# Antibody variants against a helical face of a bacterial zinc transporter

The surface covered by this antibody Fv was a largely helical face of a bacterial zinc transporter, where a strip of alanines ran between polar and charged residues.

Target sequence: MSEKSTIEKLQILLPHWVEHNNNHEAEFSKWAEAAGQAGEKSLAELLNKAVASMAATDAILKEALKLVGGPGKEHHHHHHHGHDHDHDHHHN

Starting Fv: VH: EVQLVQSGAEVKKPGSSVKVSCKASGGSFRTSVISWVRQAPGQGLEWMGAIIPVLDMTNYAQKFQGRVTITADESTSTAYMELSSLRSEDTAVYYCARLDLRGGYITYWGQGTLVTVSS VL: NFMLTQPHSVSESPGKTVTISCTRSSGSISSIYIQWYQQRPGSAPTTVIYENSKRPSGVPDRFSGSIDSSSNSASLTISGLKTEDEADYYCQSLKISELYGVFGGGTKLTVL

All structures were computed, and each outcome reflects how a prediction rated the interface, with nothing measured. Binder residues carry H: or L: for the heavy or light chain, and target residues have no prefix. Numbering is sequential along each chain and follows no antibody scheme.

In the starting model, the heavy-chain loops covered A52, A55 and A56, with salt bridges from H:R30 to E45 and from H:R102 to E25. The light chain met A59, I60, E63 and K66. Each candidate was made from, and compared with, the incumbent, meaning the best design up to that point.

## 1. H:V54→G

H:V54→G in CDR-H2 improved predicted binding and was carried forward. Valine had rested against A52, whereas glycine only grazed K49 and A52. The pose shifted, however: H:T31 reached A55, H:L55 reached A52, and L:Y33 formed a hydrogen bond to the K62 backbone. Removing the branched side chain may have let the Fv settle more favorably along the helix.

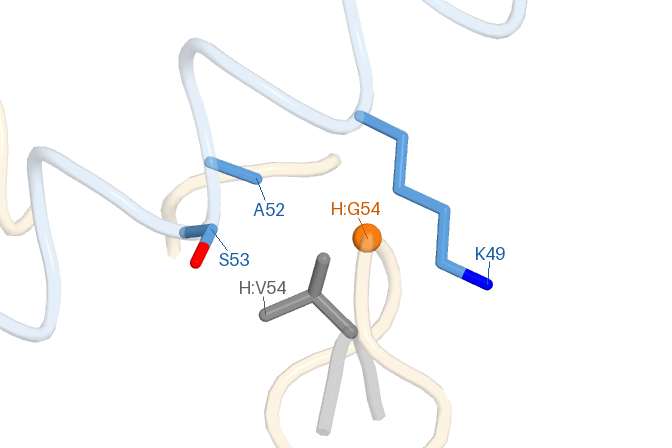
H:V54→G near K49, A52 and S53, with the old side chain in gray, the new residue in orange and target residues in blue. Each close-up shows one of several predicted models, with close polar atoms joined by dashes; the text counts only contacts that most of the models share.

## 2. H:T31→L

With H:T31→L in CDR-H1, predicted binding was unchanged, and the incumbent stayed. Threonine had lain against A52 and A55, while leucine lay against V51 and A52, and H:R102 lost its contact with V51. The larger hydrophobic side chain seemed merely to redistribute the packing.

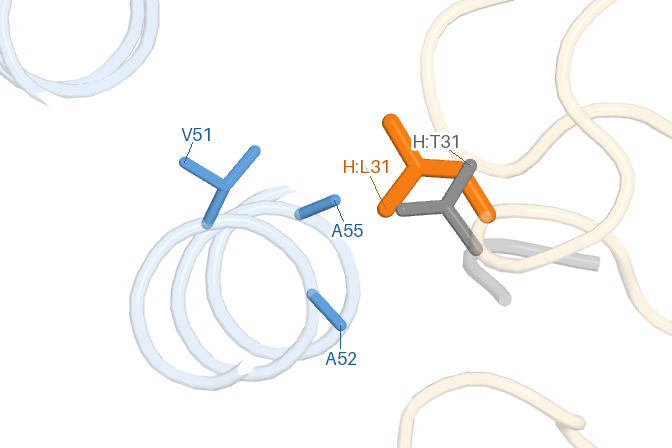
H:T31→L beside target residues V51, A52 and A55.

## 3. L:S31→W

L:S31→W in CDR-L1 left predicted affinity about the same and was not kept. Serine had skimmed K66 and L67. Tryptophan made fuller contact with L67, in a shifted pose that also brought H:R102 against E25, but these additions yielded no net advantage.

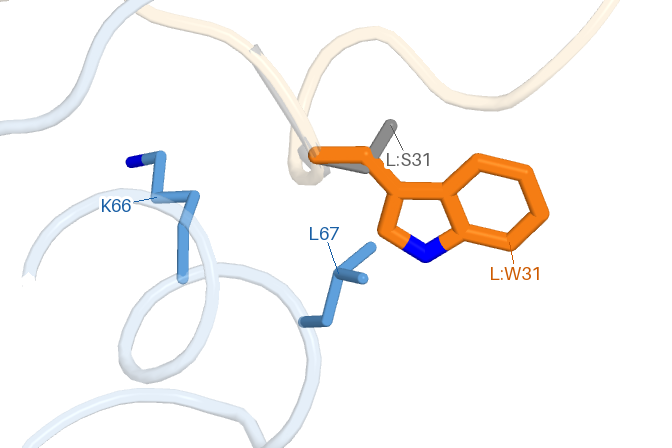
L:S31→W near K66 and L67, with the old binder overlaid on the new pose.

## 4. H:R30→K

The candidate carrying H:R30→K in CDR-H1 was expected to bind about as well as the incumbent, which remained in place. Arginine had leaned on N48, and lysine reached both N48 and V51 while preserving the positive charge. H:T31 lost contact with A52 and H:R102 with V51, which may have offset the addition.

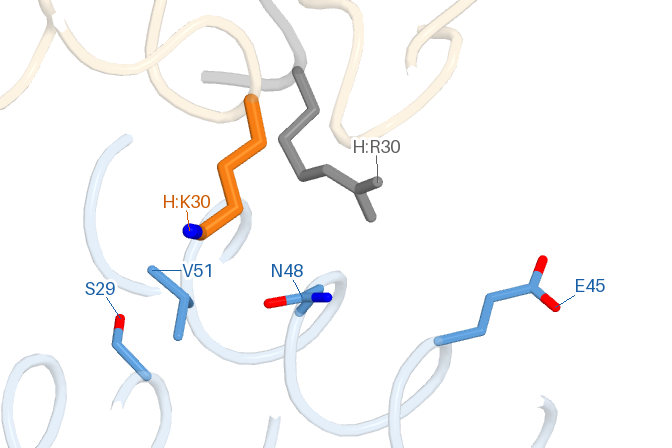
H:R30→K with target residues S29, E45, N48 and V51.

## 5. L:S31→T

Predicted binding held steady after L:S31→T, so serine was retained. Threonine kept a hydroxyl and added a methyl group, turning the faint contact with L67 into a closer one. That small patch of nonpolar surface apparently mattered little.

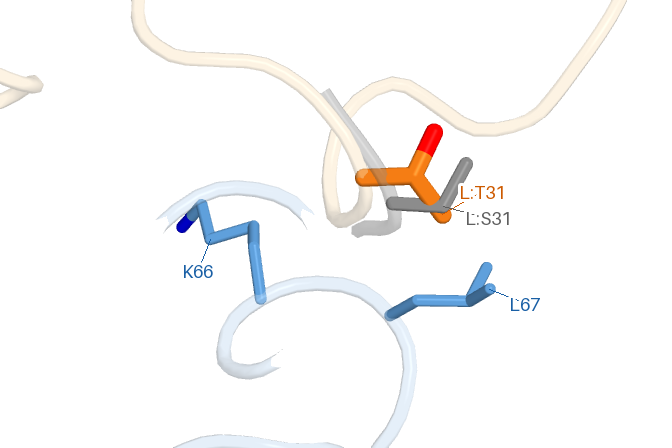
L:S31→T beside target residues K66 and L67.

## 6. L:S97→T

L:S97→T in CDR-L3 sharply reduced predicted binding and was discarded. Serine had sat against I60 and hydrogen-bonded to E63 through both backbone and side chain. The candidate could not be placed reliably on the target, so its contacts were unknown. Since threonine also has a hydroxyl, one plausible explanation was that its extra methyl did not fit this arrangement.

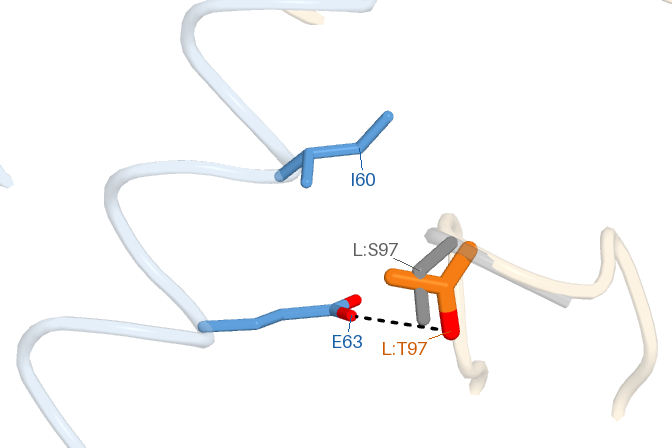
L:S97→T with target residues I60 and E63.

## 7. H:G54→Y

H:G54→Y made no appreciable difference to predicted affinity, and glycine stayed. Tyrosine reached N48 in place of glycine's marginal contacts with K49 and A52. H:R30 gained a hydrogen bond to N48 and contact with V51, H:R102 traded packing against V51 for E25, and H:T31 lost A52. Tolerance of so large a ring suggested that valine's drawback had been its shape or placement more than its size.

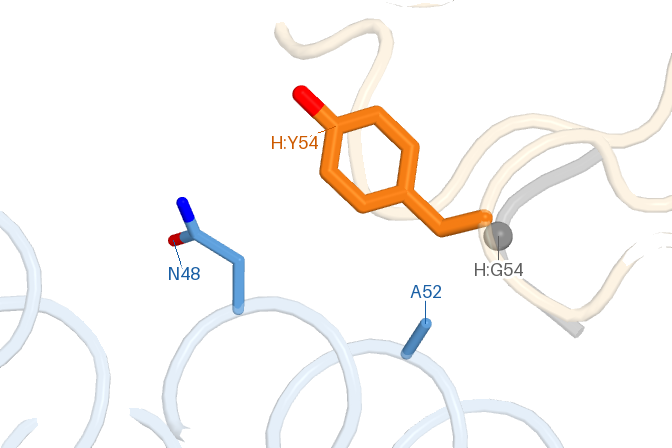
H:G54→Y near target residues N48 and A52.

## 8. L:S31→E

After L:S31→E, predicted binding was unchanged, as was the incumbent. Glutamate lay against L67, which serine had only brushed. It formed no salt bridge with nearby K66, a reminder that opposite charges also need suitable geometry to pair.

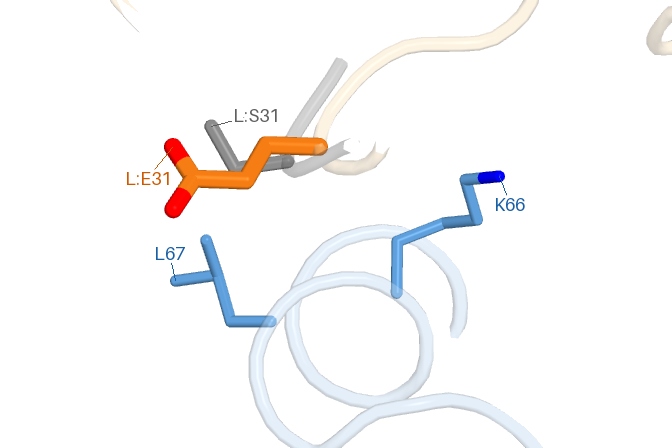
L:S31→E next to target residues K66 and L67.

## 9. H:R30→G

Predicted affinity was higher with H:R30→G, and this candidate, which also carried H:V54→G, became the incumbent. Arginine's contact with N48 gave way to a glancing approach to A52, and H:R102 lost contact with V51. These losses did not explain the gain. Glycine may have freed the loop's backbone or avoided the cost of confining a long, charged side chain.

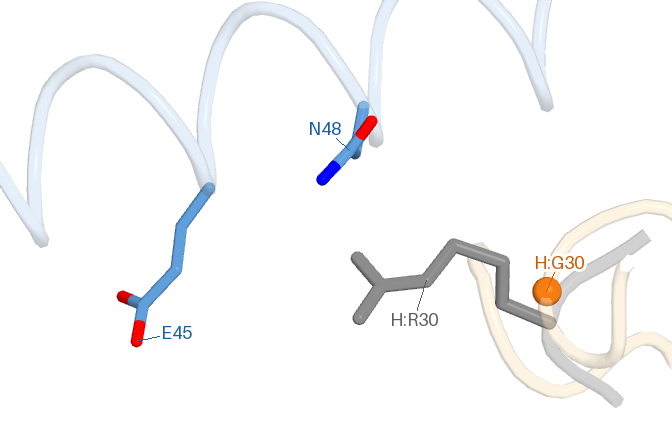
H:R30→G with target residues E45 and N48.

## 10. L:K95→R

L:K95→R in CDR-L3 gave much the same predicted binding and was set aside. Both residues were positively charged, and both stayed at the fringe of E63. Arginine's greater capacity for hydrogen bonding went unused at the interface.

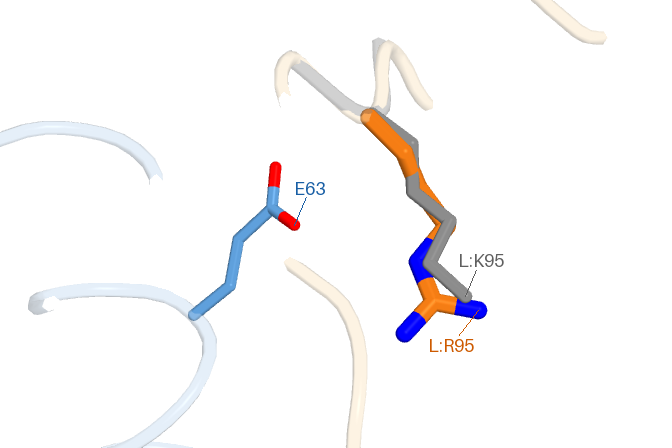
L:K95→R near target residue E63.

## 11. L:S31→Y

The L:S31→Y candidate was expected to be neither a stronger nor a weaker binder, and it was not adopted. Tyrosine engaged L67 more fully than serine had, and H:Y105 gained contact with A59. As with tryptophan, an aromatic ring here added contact without evident benefit.

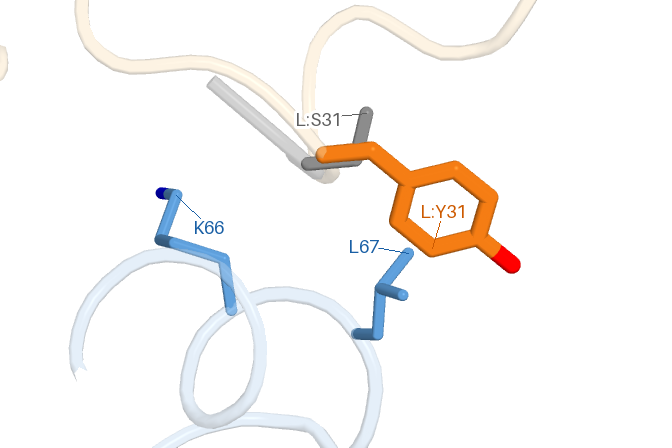
L:S31→Y alongside target residues K66 and L67.

## 12. L:S31→R

Predicted affinity stayed level with L:S31→R, leaving serine in place. Arginine, too, replaced a light touch on K66 and L67 with packing against L67. Small, aromatic, acidic and basic residues had all fared alike, which suggested a permissive position at the rim of the interface.

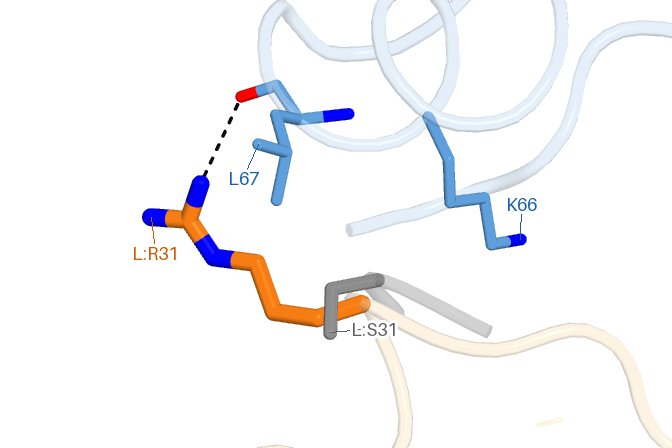
L:S31→R near target residues K66 and L67.

## 13. H:L55→S

H:L55→S in CDR-H2 lowered predicted affinity and was dropped. Leucine had covered A52 and S53, whereas serine scarcely reached them or K49. The short polar side chain probably left exposed a patch that leucine had shielded from water.

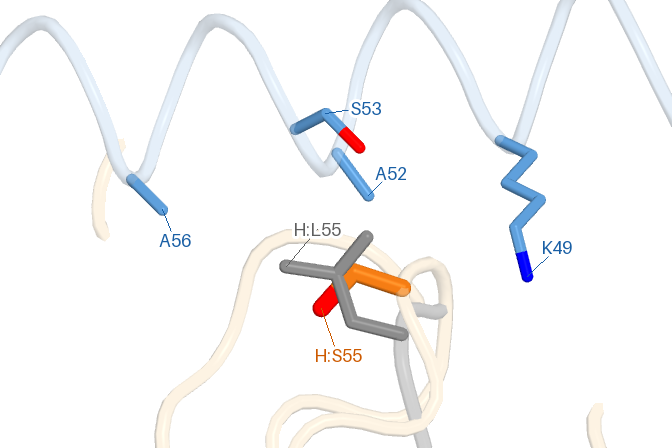
H:L55→S with target residues K49, A52, S53 and A56.

## 14. L:I96→L

With L:I96→L in CDR-L3, the Fv was expected to be a weaker binder, so isoleucine stayed. Both isomers rested on A59 and kept the backbone hydrogen bond to E63, so the contacts did not account for the difference. Isoleucine branches closer to the backbone, which may have suited the loop's shape or the fit over alanine.

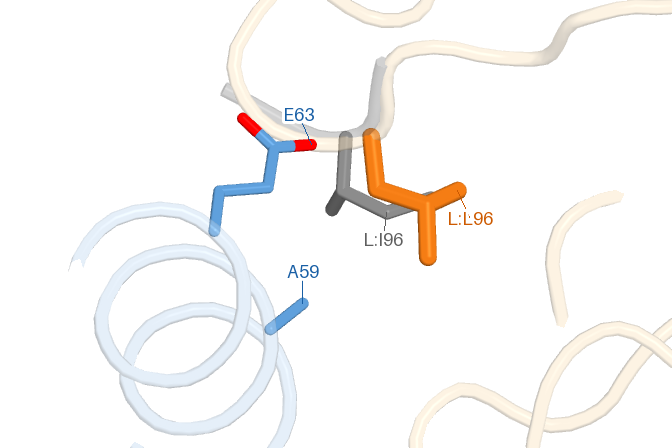
L:I96→L beside target residues A59 and E63.

## 15. H:T31→I

Predicted binding was reduced by H:T31→I, and the incumbent stood. Isoleucine met V51, A52 and A55 just as threonine had, leaving the cause unclear. Leucine had been tolerated in an earlier incumbent, so side-chain shape or the changed loop context seemed a likelier reason than loss of the hydroxyl alone.

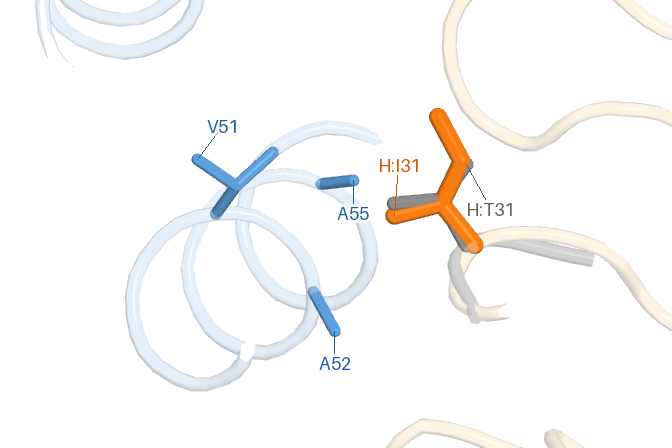
H:T31→I near target residues V51, A52 and A55.

## 16. L:N52→D

L:N52→D in CDR-L2 improved predicted binding and was kept. Asparagine had hardly engaged K66, but aspartate formed a salt bridge with it, and the backbone of L:I32 gained a hydrogen bond to the same lysine. Exchanging an amide for a carboxylate of similar size probably supplied a complementary charge where the geometry already allowed pairing.

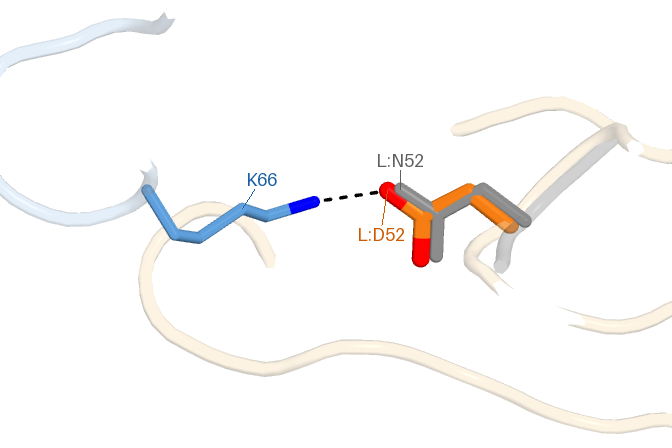
L:N52→D next to target residue K66.

## The best design and what the target favored

The best design was candidate 16, which combined H:R30→G + H:V54→G + L:N52→D. Its predicted affinity was far higher than that of the starting Fv, and its interface was modelled with confidence.

Final Fv: VH: EVQLVQSGAEVKKPGSSVKVSCKASGGSFGTSVISWVRQAPGQGLEWMGAIIPGLDMTNYAQKFQGRVTITADESTSTAYMELSSLRSEDTAVYYCARLDLRGGYITYWGQGTLVTVSS VL: NFMLTQPHSVSESPGKTVTISCTRSSGSISSIYIQWYQQRPGSAPTTVIYEDSKRPSGVPDRFSGSIDSSSNSASLTISGLKTEDEADYYCQSLKISELYGVFGGGTKLTVL

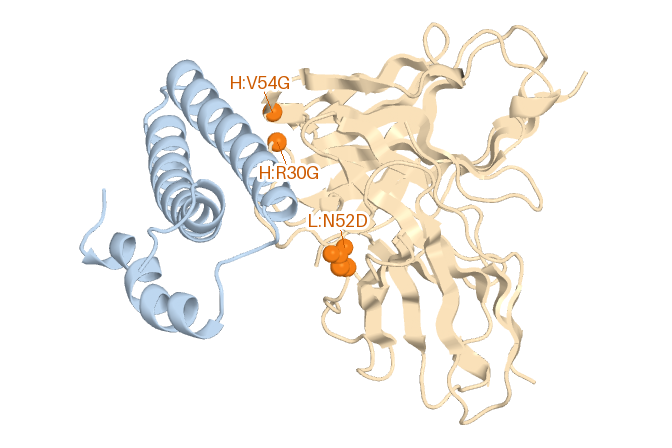
The final complex, with the target in pale blue, the binder in pale orange and the side chains that differ from the start as orange spheres.

The predictions favored close nonpolar coverage of the alanine strip: threonine at H:31 over V51, A52 and A55, leucine at H:55 over A52 and S53, and isoleucine at L:96 over A59. Around that strip, they favored a small serine at L:97 hydrogen-bonded to E63 and an aspartate at L:52 paired with K66.

Other residues supported the modelled interface but were never varied. H:L101 covered A55 and A56, the tyrosines H:Y105 and L:Y33 lay against K62, and salt bridges joined H:R102 to E25 and L:E51 to K62.

Glycine was preferred to a long basic residue at H:30 and to valine at H:54, where tyrosine was also tolerated. The substitutions tried at L:31 and L:95 offered nothing. The changes to avoid, by these predictions, were shrinking H:L55 to serine and three seemingly mild swaps: isoleucine at H:31, leucine at L:96 and, above all, threonine at L:97.